# A nanobody against a Clostridiaceae DUF1667 protein

An exposed aspartate, sitting on a helix where an acidic patch met a hydrophobic one, was the landmark of this site. The target was a DUF1667 domain-containing protein from a Clostridiaceae bacterium, and the binder was a 123-residue nanobody. All structures and binding outcomes here came from computation, not experiment.

Target sequence, possibly one domain of the protein: MKKRIICTVCPQGCEITATFEGDKIVEFTGYGCPRGVEFARTEFTNPLRILSTSVKVEGGCYPLVSVRSDRGIPRSDLMDCMDIIRQVSVKVGTKRGSVVIEHILGSEANVITTADAK

Starting nanobody: QVQLQESGGGLVQAGGSLRLSCTASGRTRILRIMGWFRQAPGKEREFVATVDLYGGSTDYADSVKGRFTISRDNAKNTVYLQMNSLKPEDTAVYYCAAGPLSISRDESKYNYWGQGTQVTVSS

Computed backbone of the complex, before any changes:
Amino acid sequence: MKKRIICTVCPQGCEITATFEGDKIVEFTGYGCPRGVEFARTEFTNPLRILSTSVKVEGGCYPLVSVRSDRGIPRSDLMDCMDIIRQVSVKVGTKRGSVVIEHILGSEANVITTADAK
Amino acid sequence: QVQLQESGGGLVQAGGSLRLSCTASGRTRILRIMGWFRQAPGKEREFVATVDLYGGSTDYADSVKGRFTISRDNAKNTVYLQMNSLKPEDTAVYYCAAGPLSISRDESKYNYWGQGTQVTVSS
């Protein structure tokens, strides 16, 4: 099976083709540099995603408030991130944009509120 | 899904030393801090020392600064508490604790607890 993607690492815009055997990539073609191969591997295997979920609110009228990561998290890390978020609460009155978790899993990503906790 | 196992407690004379160990098992990737609390008979549990597993920064209760040293071996999922110049006042059950958030003395930030190990310092 083959899948294609346009590389966005540089202005060249290479069309990279990945050949799959089952879930595994066995070949890349169409890349113009090593950075293109790394870009394609990430996008086909372990893409970065914005995590969007909820965290518990203590002392409020509502049990939860929305949160998101402030940058992409590898897809493979999302379940571990959810386990951490599940263990965390914020106090009622926490304002939108507040950092709930710094550097989740040791990454550059923070988890921030996207609404006021009521 | 995270278990903590302490070891190294025991009886020691005042002025002596002990080294406590705590090994984490299970879903240890979600842990960020590991540390020690202690509870003497008839007293509330108190913070002793903690280490941030990401960057290695540490914090100590004032009563143990200069005498106790916390260290880590991330490859073994283990933290150590080296206790020197022990005093009878250090007698307590020592609990290993771990949590997913940044460094803190606040007991509520530690979601996982060991069973405790007895340290007795005789005069």

Residues were numbered sequentially along each chain, not by antibody convention. In the starting model, CDR1 lay against that aspartate, Asp80. The binder's Arg27 formed salt bridges with target Asp80 and Asp83, Arg29 did so with Asp77 and Asp80, Ile30 rested on Asp80 and Ile84, and Arg32 hydrogen-bonded to the backbone of Glu102. From CDR2, Tyr54 met the target loop at Leu105 and Gly106. From CDR3, Pro100 touched target Ile84, Leu101 touched Val88, and Asn111 and Tyr112 engaged Gln87.

A script chose the changes, making each design from the best one so far, called the parent.

## 1. Tyr54Arg, Leu101Ile and Tyr112Arg

With Tyr54Arg, Leu101Ile and Tyr112Arg, predicted binding worsened. In the parent, Tyr54 lay against target Leu105 and Gly106 and hydrogen-bonded to their backbone, Leu101 touched Val88, and Tyr112 bonded to Gln87. The variant could not be placed reliably, so its contacts were unknown and no single change could be blamed. The starting design remained the parent.

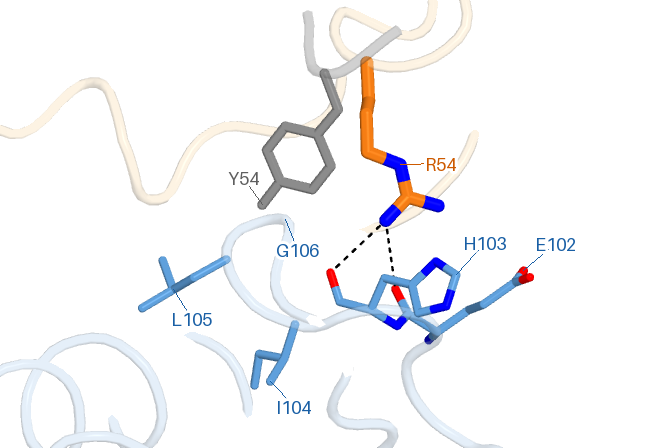
Tyr54Arg beside target Glu102 to Gly106, with the old side chain in gray, the new one in orange and target residues in blue. Throughout, dashed lines are the polar contacts of just the one model drawn; the text goes by what most predictions agree on, which may be fewer bonds.

## 2. Arg27Lys and Ile30Trp

Carrying Arg27Lys and Ile30Trp, the nanobody was predicted to bind better than the parent. Lys27 only grazed target Asp80, giving up the arginine's salt bridges. Trp30 kept the isoleucine's contacts with Asp80 and Ile84, extended to Asp83 and hydrogen-bonded to Asp80. Elsewhere, binder Asn111 gained a bond to the backbone of Gln87, while Tyr54 lost its bond to Leu105.

An indole offers both a broad face and an NH donor, which plausibly suited this partly acidic, partly hydrophobic helix, although the changes were not tested separately. Both were carried forward.

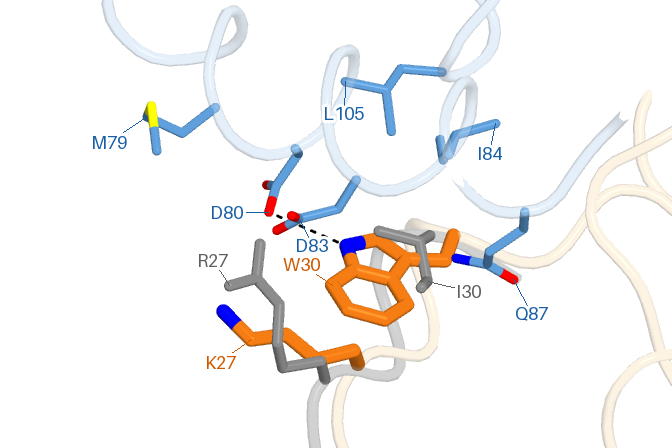
Ile30Trp and Arg27Lys beside target Asp80, Asp83, Ile84 and Gln87.

## 3. Arg29Leu, Arg32Ser and Leu101Ile

Carrying Arg29Leu, Arg32Ser and Leu101Ile, the binder formed a modelled interaction far weaker than the parent's. Arg29 had paired with target Asp77 and Asp80 and leaned on Leu105, Arg32 had bonded to the Glu102 backbone, and Leu101 had touched Val88 and the target's own Ile101. No dependable complex emerged. Stripping positive charge from a loop facing acidic residues was a plausible cause.

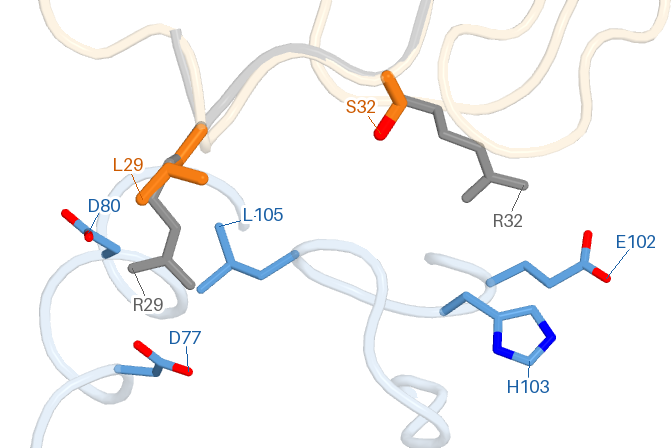
Arg29Leu and Arg32Ser laid onto the parent's pose, near target Asp77, Asp80 and Glu102.

## 4. Arg32Asp, Tyr54Ser and Tyr112Gly

With Arg32Asp, Tyr54Ser and Tyr112Gly, the design ranked far below the parent as a predicted binder. The changes removed the side chains that had met the target's Glu102 backbone, the loop at His103 and Gly106, and Gln87, respectively. An aspartate near Glu102 might also have been repelled, but the variant's placement was too uncertain to tell.

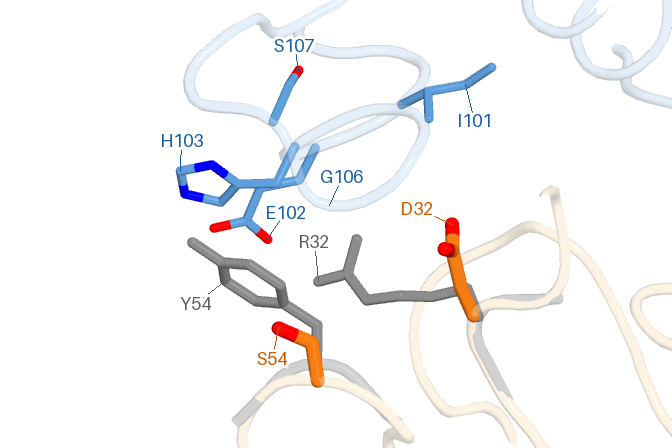
Tyr54Ser and Arg32Asp laid onto the parent's pose, near target Glu102, His103 and Gly106.

## 5. Pro100Leu

Next to the parent, the Pro100Leu variant was predicted to bind the target better. Proline at this CDR3 position had reached only target Ile84, whereas leucine lay across Ile84, Gln87 and Val88. Binder Ser102 also gained a hydrogen bond to target Glu102, and Arg29 slipped off Leu105. The longer side chain probably covered more hydrophobic surface at the end of the helix, though freeing the backbone from proline may have helped too. This design became the parent.

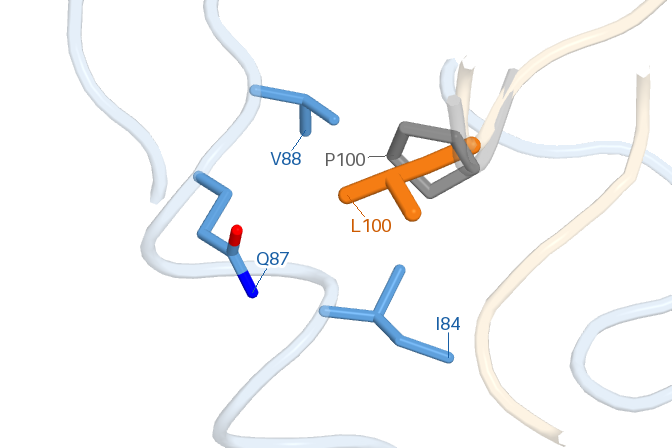
Pro100Leu beside target Ile84, Gln87 and Val88.

## 6. Arg29Phe and Trp30Arg

Computed binding with Arg29Phe and Trp30Arg worsened sharply. In the parent, Arg29 paired with target Asp77 and Asp80, while Trp30 bonded to Asp80 and spread along the helix as far as Gln87. The variant had no trustworthy pose. Since CDR1 kept its net charge, the result suggested that the placement of charge and aromatic surface mattered.

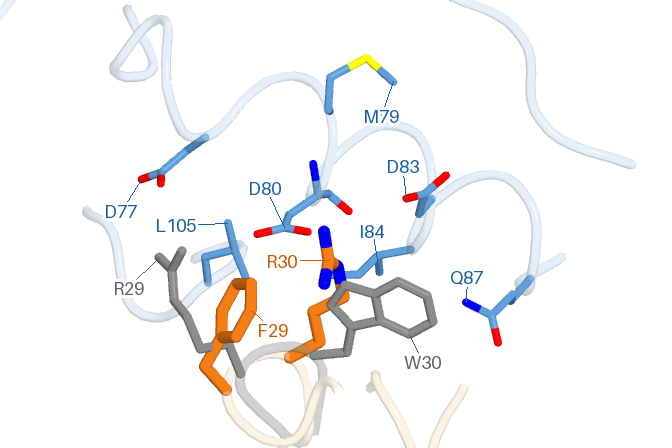
Trp30Arg and Arg29Phe laid onto the parent's pose, near target Asp77, Asp80, Asp83 and Ile84.

## 7. Tyr54Phe

Carrying Tyr54Phe, the nanobody was expected to bind much like the parent. Phe54 stayed against target Gly106 but lost the tyrosine's hydrogen bond to that backbone and its contact with Leu105. Binder Arg29 also lost its salt bridge to Asp80. The hydroxyl therefore appeared dispensable, but with no gain the parent was kept.

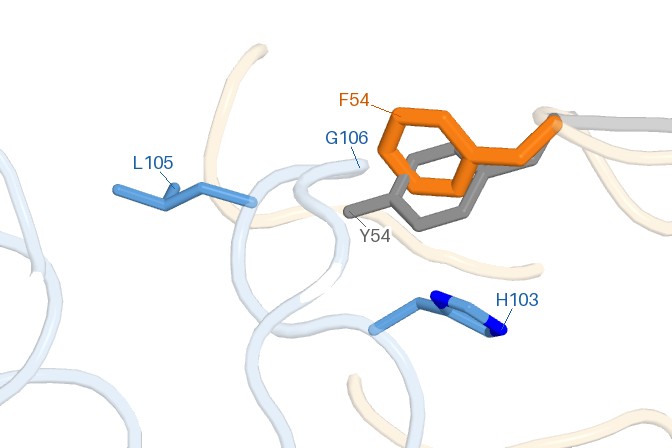
Tyr54Phe beside target His103, Leu105 and Gly106.

## 8. Lys27Ser, Arg32Asn and Tyr112Arg

Carrying Lys27Ser, Arg32Asn and Tyr112Arg, the binder made a much weaker predicted interaction than the parent did. In this parent, Lys27 formed a salt bridge with target Asp80, Arg32 bonded to the Glu102 backbone, and Tyr112 bonded to Gln87. The shorter, neutral CDR1 residues may have lacked the necessary reach and charge, but there was no reliable complex in which to check.

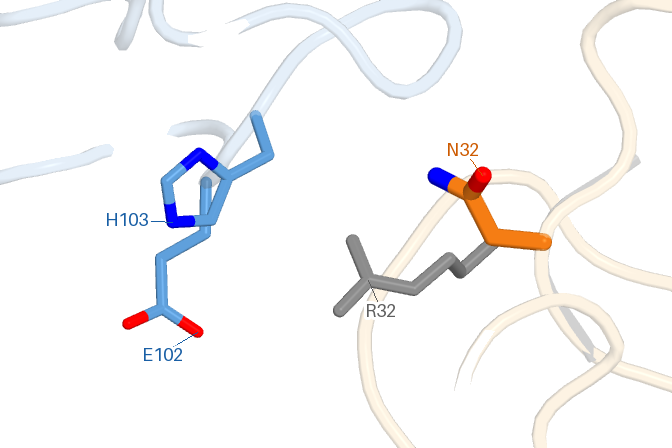
Arg32Asn laid onto the parent's pose, near target Glu102 and His103.

## 9. Leu101Ser

With Leu101Ser, the design ranked alongside the parent in predicted binding. The leucine had touched target Val88 and Ile101, whereas serine merely brushed target Val100. Other binder contacts shifted: Arg29 regained Leu105, Trp30 left Gln87, and Tyr54 traded its Leu105 contact and Gly106 bond for contact with His103. The leucine's packing apparently contributed little, or the shifts made up for it. The change was not kept.

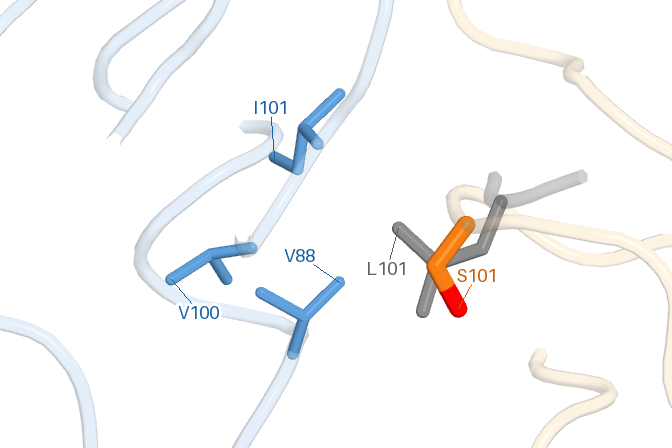
Leu101Ser beside target Val88, Val100 and Ile101.

## 10. Arg32Leu, Tyr54Leu and Leu100Phe

Next to the parent, the variant with Arg32Leu, Tyr54Leu and Leu100Phe was computed to bind far worse. Leucine side chains could not supply the hydrogen bonds that Arg32 and Tyr54 had made to the target backbone at Glu102 and Gly106. Phenylalanine may also have fitted poorly against Ile84, Gln87 and Val88. The pose was uncertain, and these effects could not be separated.

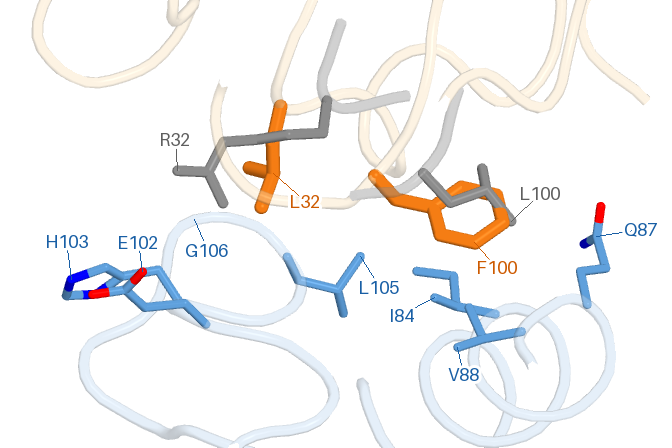
Leu100Phe and Arg32Leu with target Ile84, Gln87, Val88 and Glu102.

## 11. Tyr54Asn and Leu100Ala

Predicted binding with Tyr54Asn and Leu100Ala fell steeply. Both side chains shrank, one where the parent met target Leu105 and Gly106, the other where it covered Ile84, Gln87 and Val88. Losing buried surface in both places was a reasonable explanation, although the model gave no clear placement.

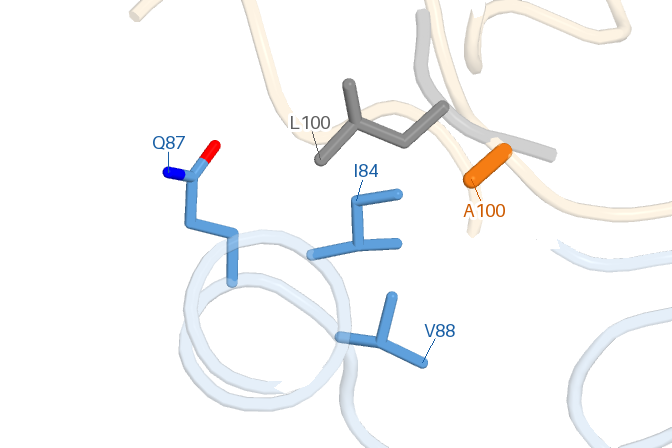
Leu100Ala beside target Ile84, Gln87 and Val88.

## 12. Trp30Ile and Arg32Gly

Carrying Trp30Ile and Arg32Gly, the nanobody was predicted to bind far worse than the parent. Ile30 retained target Asp80 and Ile84 but lost the indole's hydrogen bond and its reach to Asp83 and Gln87. Gly32 made no lasting contact.

The losses extended to the other loops, as binder Tyr54 and Ser102 lost their bonds to target Gly106 and Glu102, and Leu100 left Val88. A new salt bridge from Lys27 to Asp83 did not compensate. Trp30, Arg32 or both seemed to help seat the whole nanobody.

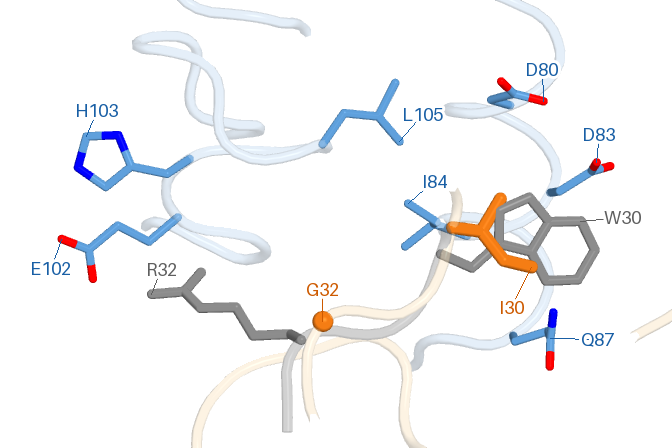
Trp30Ile and Arg32Gly with target Asp80, Asp83, Ile84, Gln87 and Glu102.

## 13. Lys27Asn, Leu100Ile and Leu101Met

Carrying Lys27Asn, Leu100Ile and Leu101Met, the binder formed a far weaker computed interaction than the parent, with no settled pose. Lys27 had paired with target Asp80, and the leucines had together covered target Ile84, Gln87, Val88 and Ile101. Because binder position 101 had tolerated serine, suspicion fell more on the lost charge or on isoleucine's branching close to the backbone, though methionine was not cleared.

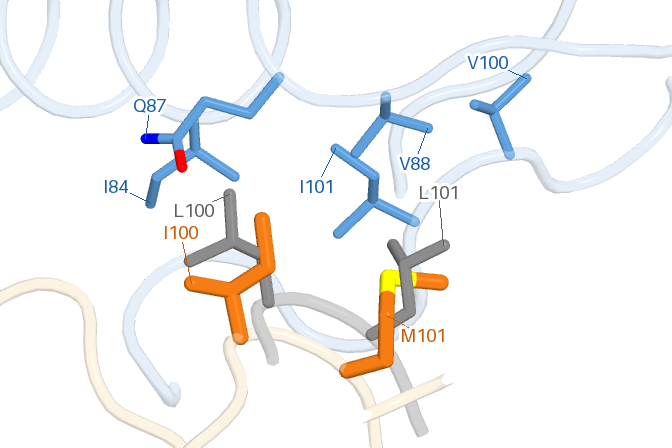
Leu100Ile and Leu101Met beside target Ile84, Gln87, Val88 and Ile101.

## 14. Tyr54Val

With Tyr54Val, the design ranked below the parent in expected binding. Tyrosine had rested on target Leu105 and Gly106 and bonded to the latter's backbone, but valine made no persistent contact. Binder Arg29 picked up Leu105 without making good the loss. Taken with the neutral phenylalanine change, this suggested that the ring's reach mattered more than its hydroxyl.

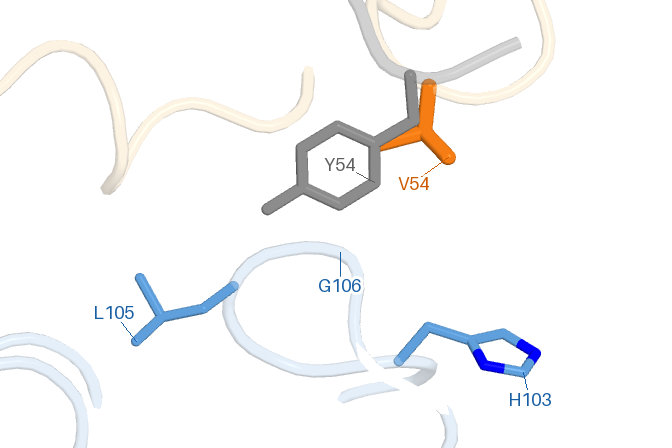
Tyr54Val beside target His103, Leu105 and Gly106.

## 15. Arg29Trp and Leu100Lys

Next to the parent, the variant with Arg29Trp and Leu100Lys was modelled as binding much worse. It removed the charge that had paired with target Asp77 and Asp80, and introduced one where leucine had covered the hydrophobic Ile84 and Val88. Either mismatch could have been costly, and no credible pose was available to distinguish them.

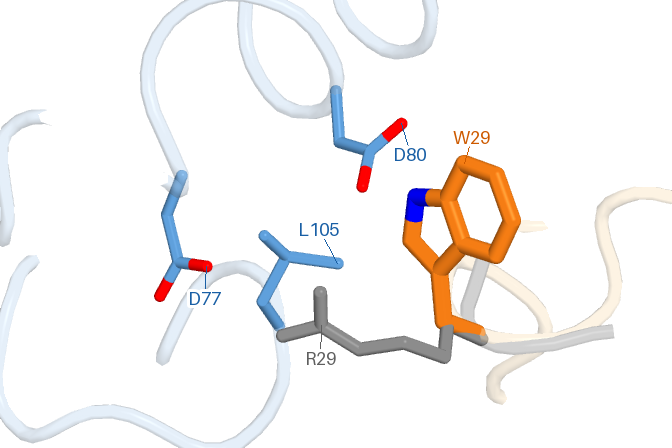
Arg29Trp laid onto the parent's pose, near target Asp77, Asp80 and Leu105.

## 16. Tyr54Phe, Gly55Tyr and Ser108Asp

Predicted binding with Tyr54Phe, Gly55Tyr and Ser108Asp improved. Gly55 in CDR2 had made no stable contact, whereas Tyr55 lay against target Glu102 and hydrogen-bonded to it and to His103. Phe54 sat on His103 and Gly106, giving up Leu105 and the backbone bond. Position 108 in CDR3 engaged the target neither before nor after. Binder Arg29 lost its bridge to Asp80, and Ser102 its bond to target Glu102.

Since Tyr54Phe alone had been neutral, the new tyrosine offered the most visible explanation, but no design isolated it. All three changes were carried forward.

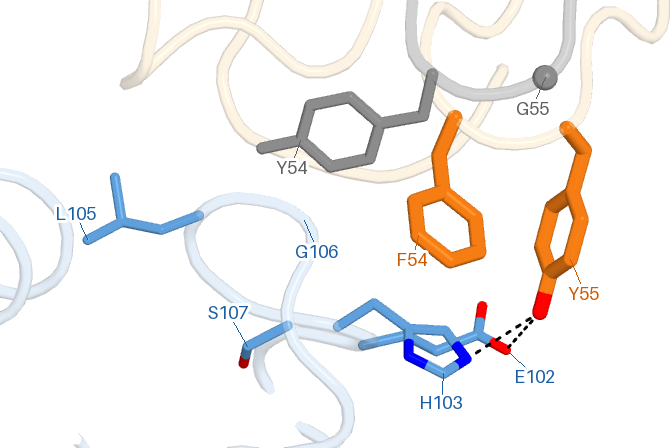
Tyr54Phe and Gly55Tyr beside target Glu102, His103, Leu105 and Gly106.

## 17. Asp106Tyr

Carrying Asp106Tyr, the nanobody was predicted to bind about as well as the parent. Neither residue at this CDR3 position held any contact with the target, which probably explained why so large a change in size and charge made little difference. The parent was retained.

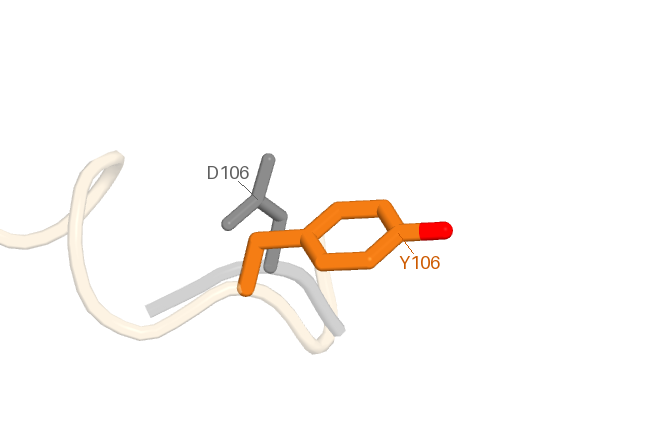
Asp106Tyr, with no target residue close enough to be drawn.

## 18. Leu100Asn and Asn111Ser

Carrying Leu100Asn and Asn111Ser, the binder formed a predicted interaction far weaker than the parent's. Leu100 had covered target Ile84, Gln87 and Val88, while Asn111 had only skimmed Gln87. A polar amide on that largely hydrophobic patch seemed the likelier problem, but the changes came together and the variant could not be positioned with confidence.

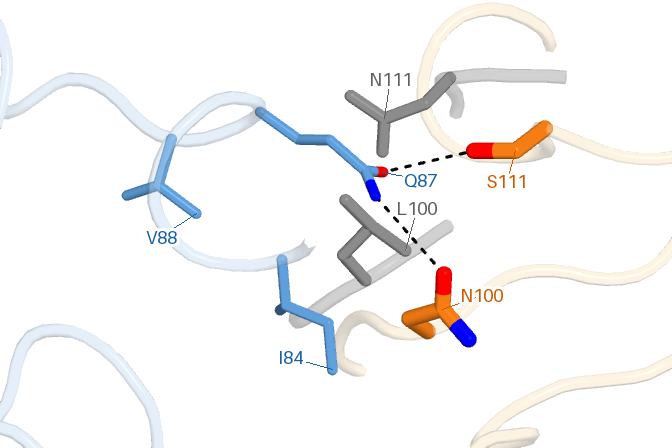
Leu100Asn and Asn111Ser beside target Ile84, Gln87 and Val88.

## The final nanobody

The best overall was design 16: QVQLQESGGGLVQAGGSLRLSCTASGKTRWLRIMGWFRQAPGKEREFVATVDLFYGSTDYADSVKGRFTISRDNAKNTVYLQMNSLKPEDTAVYYCAAGLLSISRDEDKYNYWGQGTQVTVSS

It differed from the start by Arg27Lys, Ile30Trp, Tyr54Phe, Gly55Tyr, Pro100Leu and Ser108Asp. Its predicted binding was far better than the starting nanobody's, and its interface was modelled with confidence.

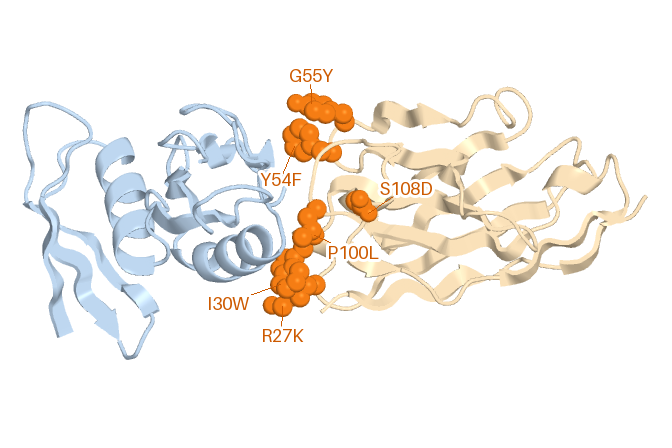
The final complex, with the target in pale blue, the binder in pale orange and side chains that differ from the start as orange spheres.

## What the target wanted from a binder

Along the target helix, the predictions favored positive charge beside broad packing. In the final model, binder Lys27 paired with Asp80 and Arg29 with Asp77, Trp30 stretched from Asp80 to Gln87, and Tyr112 bonded to Gln87. Leucine at binder position 100, over Ile84, Gln87 and Val88, was the only gain traced to a single change.

Around the target's strand and loop, they favored Arg32, which finally held Glu102 by both a backbone hydrogen bond and a salt bridge, along with an aromatic ring at binder position 54 and a hydrogen-bonding tyrosine at 55. Binder positions 101 and 106 each tolerated a very different side chain.

The predictions argued against shrinking position 54 to valine, and against replacing Arg29, Trp30, Arg32 or Leu100. Every design that replaced one of those four fared far worse, though always with other changes present. The favored binder kept basic side chains facing the acidic residues, aromatic rings on the helix and loop, and leucine on the hydrophobic patch.